The binder covers a surface of the target made of strands, neighbouring helices and the loops beside them, where hydrophobic side chains lie among several arginines. The target is an MmyB-like transcription regulator ligand binding domain-containing protein from Bifidobacterium, possibly just one domain of it, and the binder is a 93-residue minibinder.

Target sequence: MEFQPMIHPRIHRTHPDIDQQDILEVWRNALVSAPVINSQGSRKVWLTLGFDGQGRLMELASVNDDARLWMVFHAMTPPSRKTLREFLTRGRD

Starting binder: SERRRRRIRRALRRAADRVLRAIDGGGVDDGEDLELIVVAAILNIAAHRILNRALGGHHEEEEDEEIHIHPDKMPPKAREYYDEAMRAFEAAL

This is the structural model for those sequences.
């Protein structure tokens, strides 16, 4: 990832075991990221998979609202089945 | 040849579906399983990217450029699996 993101404070409140440094480690060391369209069909979201500093595989969801302003608004570990399926089926014609 | 490419696409789909069935079976609690899953996901993207570029689609090529994979961020064992799988895939083309 080319830019340091802003990290929504709600993530830690809903996931006390995930702090901002964990998310930044995943972001800096992302293994894969890809854009998806949310279920509402209007907003491009980027899904990211990577390991944090503790070795946990984590998914991130982020948006880019204004040029280089990235906001991570979702994180969870381990990744959801939906996210794993997205990457495992990406590129099918 | 086109027949070979179709066969490879079907094999990629079957491999991905096997991983998804394993995830659904509830056996993904081990860090090694998660590493293999992320390798499988990245292999899926990389392999389809190569197959799709052989078809020359501009829209697909633009979408591929938005997908970012970073094998250099893999743990060493996962990277070994990735490298060997990619060598085998490229040899099969």
């Amino acid at each position: 990832m080319e830019f340091q993101p802003m990290i929504h404070p709600r993530i830690h409140r809903t996931h006390p075991d995930i702090d901002q440094q964990d998310i930044l480690e995943v972001w800096r060391n992302a293994l894969v990221s890809a854009p998806v369209i949310n279920s509402q069909g209007s907003r491009k979201v980027w899904l990211t998979l990577g390991f944090d500093g503790q070795g946990r595989l984590m998914e991130l969801a982020s948006v880019n609202d204004d040029a280089r302003l990235w906001m991570v608004f979702h994180a969870m570990t381990p990744p959801s089945r939906k996210t794993l399926r997205e990457f495992l089926t990406r590129g099918r014609d | 040849s086109e027949r070979r490419r179709r066969r490879i696409r079907r094999a990629l789909r079957r491999a991905a579906d096997r991983v998804l069935r394993a995830i659904d079976g509830g056996g993904v609690d081990d860090g090694e399983d998660l590493e293999l899953i992320v390798v499988a996901a990245i292999l899926n993207i990389a392999a389809h990217r190569i197959l799709n570029r052989a078809l020359g689609g501009h829209h697909e090529e633009e979408e591929d450029e938005e997908i970012h994979i970073h094998p250099d961020k893999m743990p060493p064992k996962a990277r070994e699996y990735y490298d060997e799988a990619m060598r085998a895939f490229e040899a099969a083309l």

All complexes here are computer models, and the binding outcomes drawn from them are predictions, not measurements. Each variant is compared with the baseline, the best design so far. Residues belong to the binder unless marked as the target's.

## Variant 1

Leu20 packs against target Arg85 and Leu88, which Ala40 grazes. Glu66 touches target Pro35 and forms a salt bridge with target Lys44. Is binding worse or better with Leu20Ala/Ala40Ser/Glu66His?

Prediction: much worse. Ala20 no longer reaches target Leu88, and His66 lacks the salt bridge. Lost hydrophobic packing is a plausible cause, though the mutations cannot be separated.

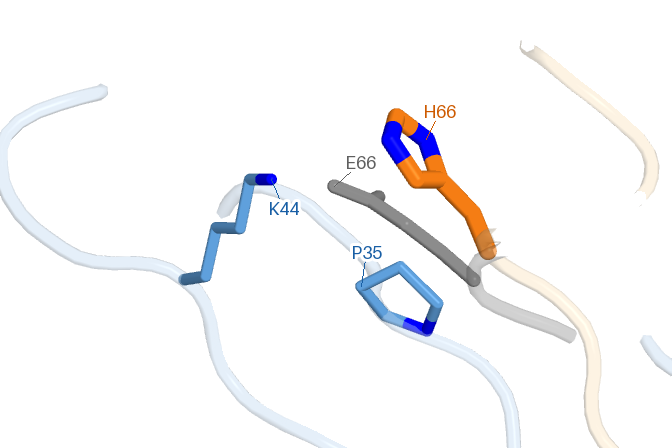
Glu66His beside target Pro35 and Lys44, with the old side chain gray, the new one orange and target residues blue. In every panel, a dashed line is a polar contact in that particular model; the text goes by what most predictions agree on, which may be fewer bonds.

## Variant 2

Val19 rests on target Leu88, while Gly31 makes no lasting contact. Does Val19Gln/Gly31Gln help or harm binding?

Prediction: it helps, and this becomes the baseline. Gln19 keeps the old contact. Gln31 hydrogen-bonds to the backbone of target Gly55 and Leu57 and packs against target Arg56 and Leu57. Its amide suits exposed backbone, and this new foothold probably explains the gain.

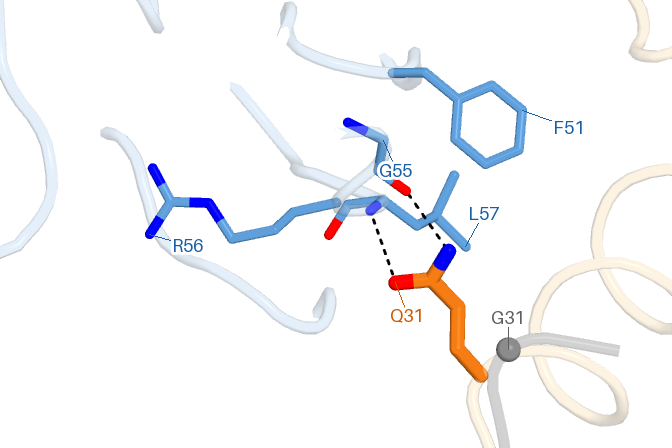
Gly31Gln with target Phe51, Gly55, Arg56 and Leu57.

## Variant 3

Gln31 holds that backbone, Ile42 packs on target Leu31 and Val32, and Glu66 pairs with target Lys44. Should we expect Gln31Arg/Ile42Arg/Glu66Met to leave binding intact, or change it?

Prediction: change it, greatly for the worse. The model finds no reliable placement for the binder. Burying Arg42 against hydrophobic residues could be costly, as could adding positive charge near the target's arginines.

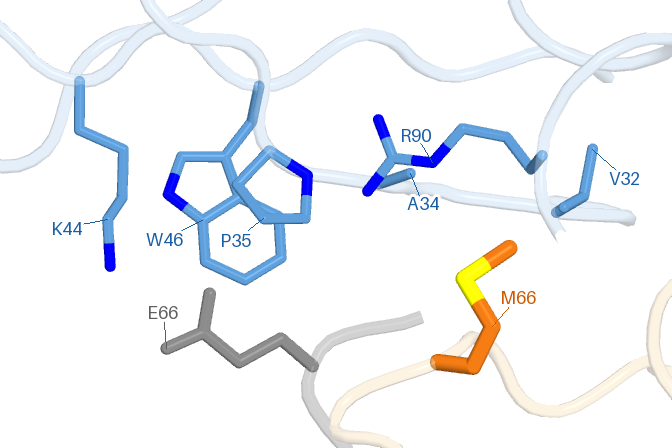
Glu66Met, laid onto the baseline's pose, near target Pro35, Lys44 and Trp46.

## Variant 4

Arg13 lies against target Arg92, a like charge, and Glu63 has no steady partner. His68 touches target Trp46 and bonds backbone to backbone with target Ser33. Does Arg13Asn/Glu63Gln/His68Gln weaken or strengthen the association?

Prediction: it strengthens it, giving a new baseline. The Asn13 backbone hydrogen-bonds to target Arg92, Gln63 brushes target Arg90, and Gln68 keeps the backbone bond but leaves the tryptophan. Reduced repulsion may contribute, but no mutation can take sole credit.

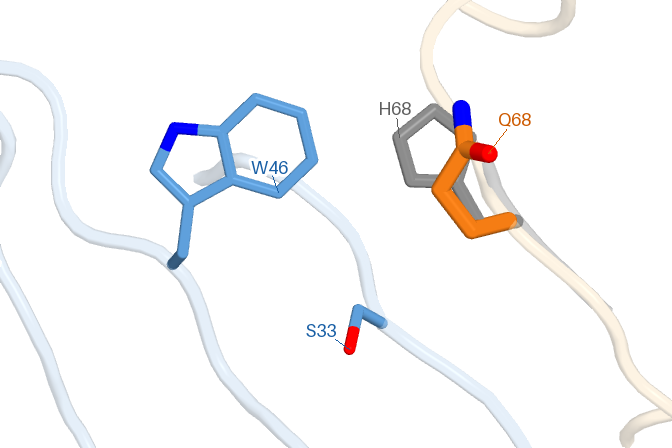
His68Gln beside target Ser33 and Trp46.

## Variant 5

Ile37 packs on target Leu84 and Leu88, Ile42 on target Leu31 and Val32, and Ile67 on target Ala34 and Arg90. Would Ile37Ala/Ile42Leu/Ile67Val outcompete the baseline?

Prediction: plausibly not; they look evenly matched, so the baseline stays. Leu42 and Val67 keep the same partners, as similar hydrophobic side chains often do. Ala37 and Gln31 lose packing, perhaps offset by Leu34 reaching target Leu57 and Val38 reaching target Leu31.

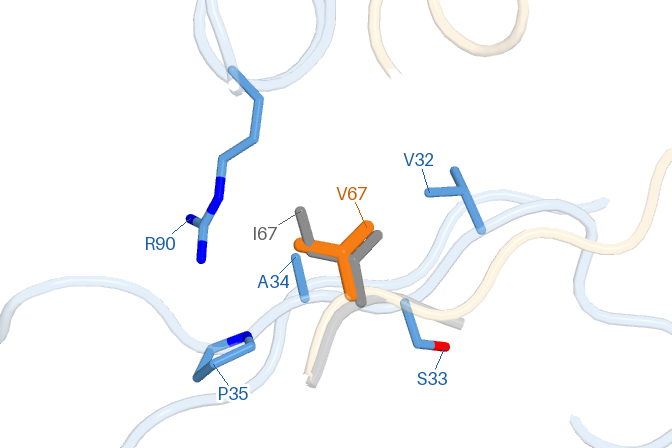
Ile67Val among target Val32, Ala34 and Arg90.

## Variant 6

Asn13 meets target Arg92, Gln31 holds target Gly55 and Leu57, and Gln68 pairs with target Ser33. Does restoring the starting residues with Asn13Arg/Gln31Gly/Gln68His hurt or help binding?

Prediction: it hurts. Gly31 gives up its foothold and Arg13 again faces a like charge, while His68 keeps the backbone bond. Asp24 also loses a salt bridge with target Arg85. The result fits a useful role for Gln31 without isolating it.

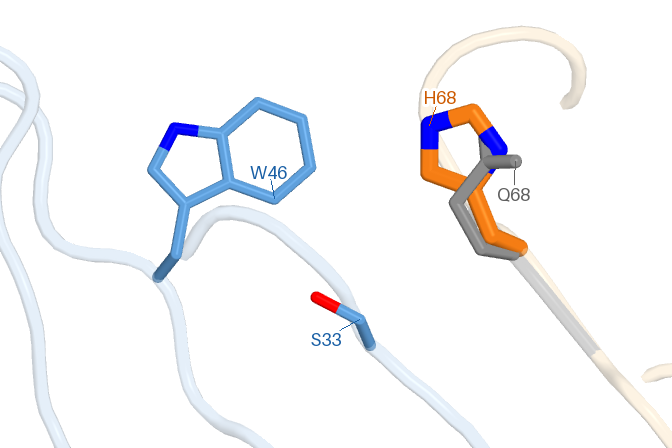
Gln68His next to target Ser33 and Trp46.

## Variant 7

Ala16 sits on target Leu88, Ile42 on target Leu31 and Val32, and Ile67 on target Ala34 and Arg90. Is binding worse or better with Ala16Leu/Ile42Leu/Ile67Val?

Prediction: neither; it is about unchanged. Leu16 packs on target Arg92 instead, and positions 42 and 67 keep their partners. Arg9 gains a salt bridge with target Asp93 while Asn13 and Gln31 lose hydrogen bonding, so the changes may cancel.

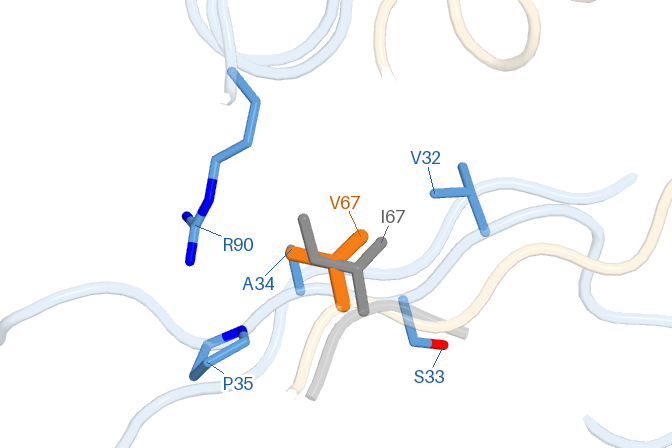
Ile67Val with target Ala34, Pro35 and Arg90.

## Variant 8

Asn13 contacts target Arg92, Leu20 lies on target Arg85 and Leu88, and Ile67 meets target Ala34 and Arg90. Does Asn13Asp/Leu20Phe/Ile67Val help or harm binding?

Prediction: it harms it. Asp13 gains a salt bridge with target Arg92, and Phe20 and Val67 keep their partners, so the contacts explain little. The bulky ring may fit poorly, since nearby Ile23 loses its backbone hydrogen bond to target Arg81.

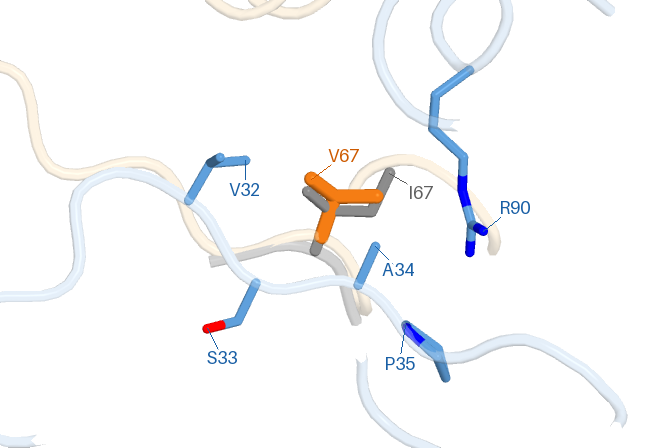
Ile67Val near target Ser33, Ala34 and Arg90.

## Variant 9

Ile23 packs on target Arg81 and Leu84, Glu65 has no steady contact, and Ile67 touches target Ala34 and Arg90. Should Ile23Val/Glu65Arg/Ile67Val leave binding intact, or change it?

Prediction: leave it roughly intact, and the baseline stands. Both valines keep the old packing partners, although position 23 loses its backbone hydrogen bond. Arg65 stays clear of the target, which probably makes the charge reversal tolerable.

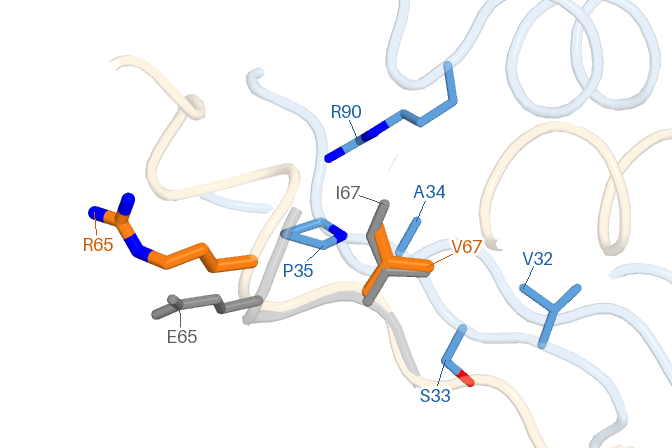
Ile67Val and Glu65Arg, with target Ala34, Pro35 and Arg90.

## Variant 10

Asp64 only skims target Gly91, Ile67 packs on target Ala34 and Arg90, and Ile69 on target Val32. Does Asp64Leu/Ile67Val/Ile69Leu weaken or strengthen the association?

Prediction: it strengthens it, and all three mutations enter the baseline. Leu64 packs on target Arg90 and Gly91, while Val67 and Leu69 keep their partners. Glu66 switches its salt bridge from target Lys44 to target Arg90, which also bonds to the Gln63 backbone. A closer fit around this arginine, whose long stem accepts hydrophobic packing, may explain the gain.

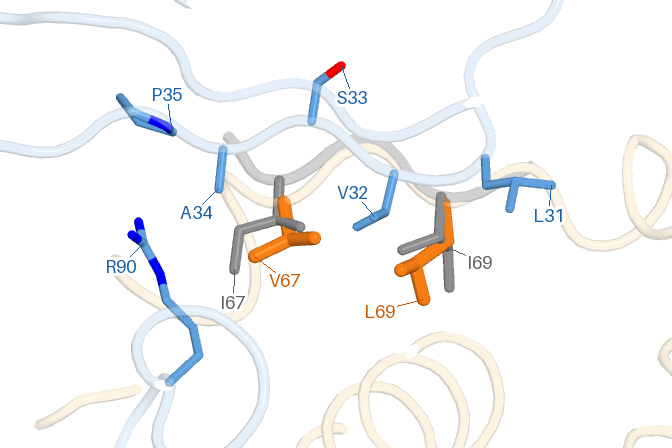
Ile67Val and Ile69Leu along target Val32, Ala34 and Arg90.

## Variant 11

Asn13 touches target Arg92 and Ala16 target Leu88. His70 packs on target Ala30 and Leu31, bonding backbone to backbone with the latter. Would Asn13Arg/Ala16Gln/His70Val outcompete the baseline?

Prediction: plausibly not; they look level. Arg13 hydrogen-bonds to the backbone of target Arg92, and Gln16 to that of target Leu88 and Arg90. Val70 loses packing but keeps its backbone bond. Arginine at 13 is thus tolerable in this company, perhaps because the new bonds compensate.

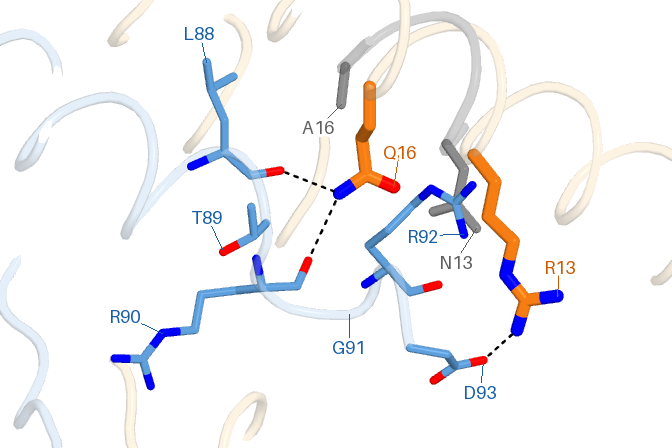
Ala16Gln and Asn13Arg by target Leu88, Arg90 and Arg92.

## Variant 12

Ala16 rests on target Leu88, and Glu66 touches target Pro35 while pairing with target Arg90. Does Ala16Leu/Glu66His hurt or help binding?

Prediction: it hurts badly. Leu16 makes only glancing contact, and His66 stays on the proline without a salt bridge. Leu16 was tolerated in variant 7, whereas both His66 variants fare very poorly. Suspicion therefore falls on histidine, though the contacts do not explain so large a drop.

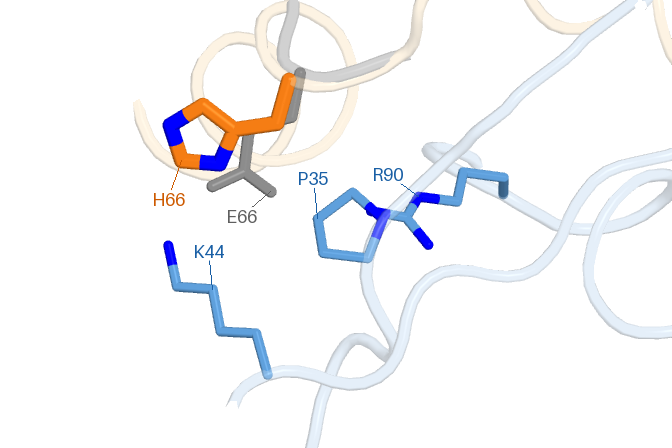
Glu66His with target Pro35, Lys44 and Arg90.

## Variant 13

Glu35 packs on target Phe51, and Gln68 shares a backbone bond with target Ser33. Is binding worse or better with Glu35Asp/Gln68His?

Prediction: worse. The shorter Asp35 hardly reaches the phenylalanine, and Gln31 loses its hold on target Arg56 and Leu57. His68 adds contact with target Trp46, yet it also featured in variant 6, so either mutation could be responsible.

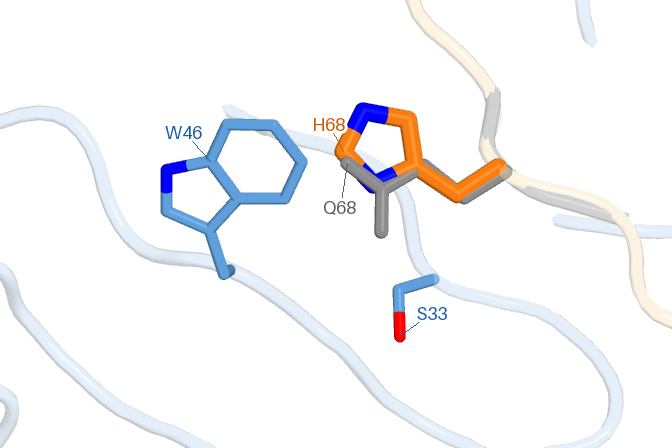
Gln68His alongside target Ser33 and Trp46.

## Variant 14

Leu64, Glu66 and Val67 surround target Arg90, and also touch target Gly91, Pro35 and Ala34, respectively. Does Leu64Gly/Glu66Val/Val67Ile help or harm binding?

Prediction: neither, really. Gly64 loses contact, Ile67 keeps the same partners, and Val66 packs on target Pro35 and Trp46. Neither Leu64 nor the salt bridge appears essential, perhaps because new hydrophobic contact makes up for them.

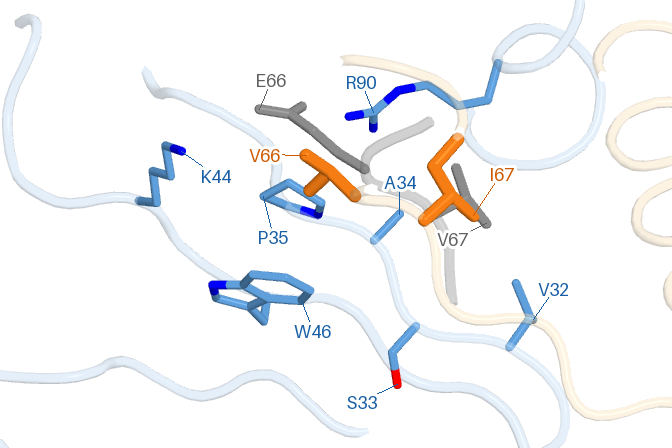
Glu66Val and Val67Ile near target Pro35, Trp46 and Arg90.

## Variant 15

Ile23 contacts target Arg81 and Leu84, Ile37 shares that leucine, and Ile42 covers target Leu31 and Val32. Should Ile23Val/Ile37Ala/Ile42Leu leave binding intact, or change it?

Prediction: change it, for the worse. Leu42 keeps its partners, but Val23 loses the arginine, Ala37 scarcely reaches target Leu84, and Gln31 loosens. Each mutation was tolerated in other combinations, so shrinking both side chains over the same leucine may remove too much packing.

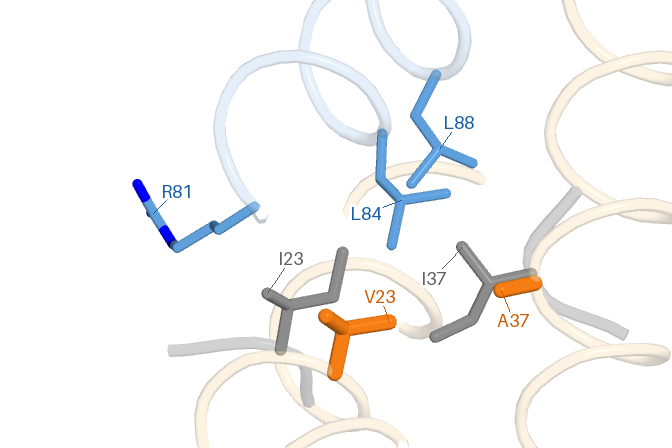
Ile23Val and Ile37Ala facing target Arg81, Leu84 and Leu88.

## Variant 16

Glu60 grazes target Gly91, His70 lies along target Ala30 and Leu31, and Lys73 hydrogen-bonds to target Asn29. Does Glu60Leu/His70Val/Lys73Asn weaken or strengthen the association?

Prediction: it does neither. Leu60 packs along target Gly91 to Asp93, Asn73 bonds to the backbone of target Asn29 and Ala30, and Val70 keeps only its backbone bond. That bond needs no particular side chain, which may explain why valine is tolerated again.

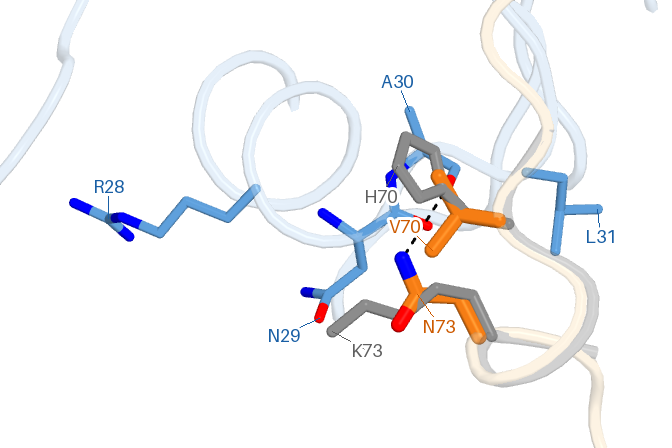
Lys73Asn and His70Val with target Asn29, Ala30 and Leu31.

## Variant 17

Asn44 lightly touches target Leu88, and Glu66 contacts target Pro35 and Arg90. Would Asn44Phe/Glu66Leu outcompete the baseline?

Prediction: plausibly not; they look about equal. Phe44 packs on the leucine, and Leu66 keeps the proline contact without a salt bridge. Added packing may again balance the lost charge pair.

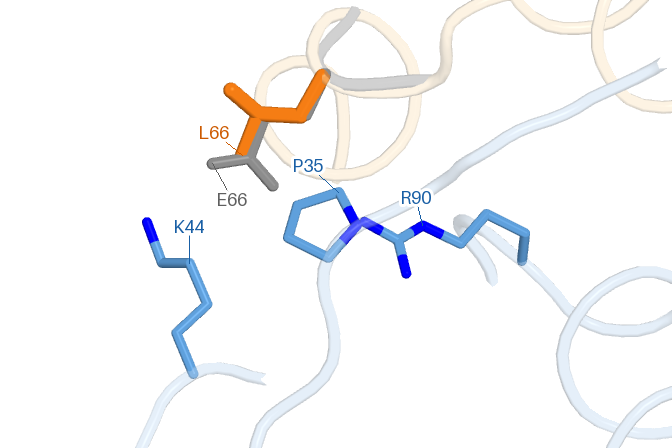
Glu66Leu beside target Pro35, Lys44 and Arg90.

## Variant 18

Leu20 packs on target Arg85, Leu88 and Thr89, Leu69 on target Val32, and Pro75 on target Phe51. Does Leu20Phe/Leu69Gly/Pro75Asp hurt or help binding?

Prediction: it hurts severely, and no dependable complex emerges. Glycine removes a hydrophobic side chain, aspartate puts charge where proline met an aromatic ring, and both could loosen the binder's loop. Phe20 may add crowding.

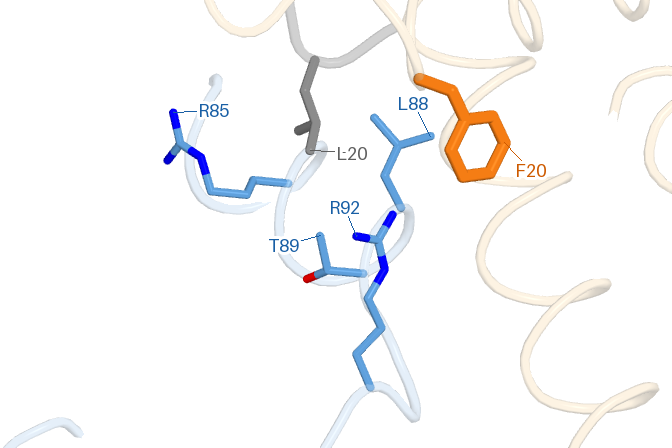
Leu20Phe, laid onto the baseline's pose, by target Arg85, Leu88 and Thr89.

## Variant 19

Leu20 lies on target Arg85, Leu88 and Thr89, Leu34 touches target Pro78, and Gln68 pairs with target Ser33. Is binding worse or better with Leu20Ala/Leu34Asn/Gln68Asn?

Prediction: far worse. Ala20 and Asn34 make only faint contacts. Asn68 adds a hydrogen bond to the serine, which apparently cannot offset the lost hydrophobic packing.

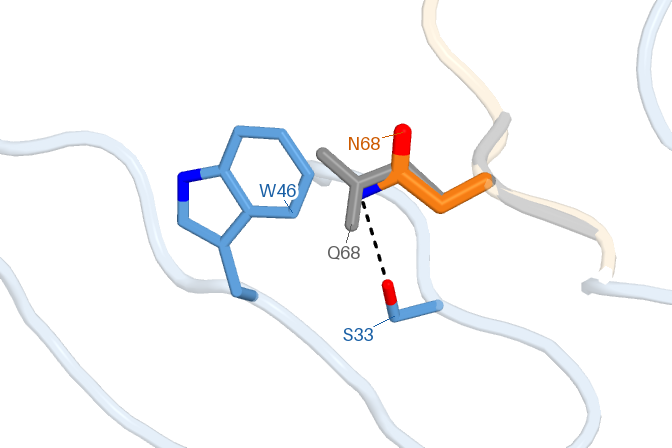
Gln68Asn with target Ser33 and Trp46.

## What the target wants

The best design is variant 10, which carries Arg13Asn/Val19Gln/Gly31Gln/Glu63Gln/Asp64Leu/Ile67Val/His68Gln/Ile69Leu. It is predicted to bind far better than the starting binder, with a confidently modelled interface.

Final binder: SERRRRRIRRALNRAADRQLRAIDGGGVDDQEDLELIVVAAILNIAAHRILNRALGGHHEEEQLEEVQLHPDKMPPKAREYYDEAMRAFEAAL

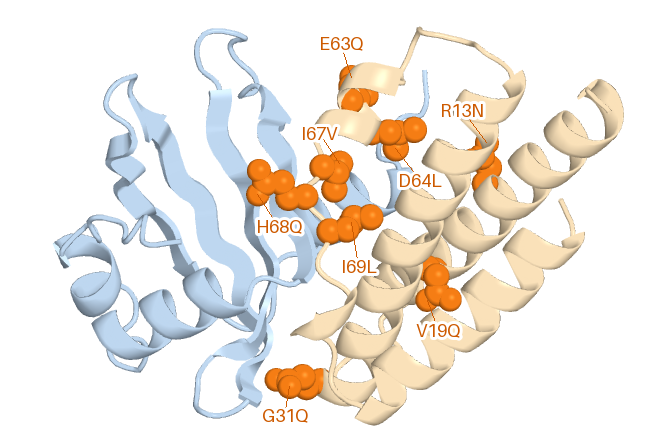
The final complex, with the target pale blue, the binder pale orange and side chains that differ from the start as orange spheres.

The predictions favor hydrophobic cover for the target's Leu84, Phe87 and Leu88, supplied by Leu20, Ile23, Ile37, Ala41 and Ile45. Leucine looks best at 20, since every variant with alanine or phenylalanine there loses ground, though always alongside other mutations. Over the target's strands, the models favor isoleucine or leucine at 42 and 69, valine or isoleucine at 67, and keeping Glu35 and Pro75 against target Phe51.

The favored polar contacts are Gln31 on the backbone of target Gly55 and Leu57, and the backbones of 68 and 70 on target Ser33 and Leu31. Glutamine is preferred at 68, while 70 accepts histidine or valine. Asp17, Asp24 and Glu66 pair with target Arg92, Arg85 and Arg90, although valine or leucine can serve at 66 in the combinations tried.

The predictions argue against histidine at 66 and against shrinking 23 and 37 together. More tentatively, they disfavor charge at 42 or 75, glycine at 69 and a polar residue at 34. An extra salt bridge or hydrogen bond does not guarantee a predicted gain, especially when the hydrophobic fit suffers.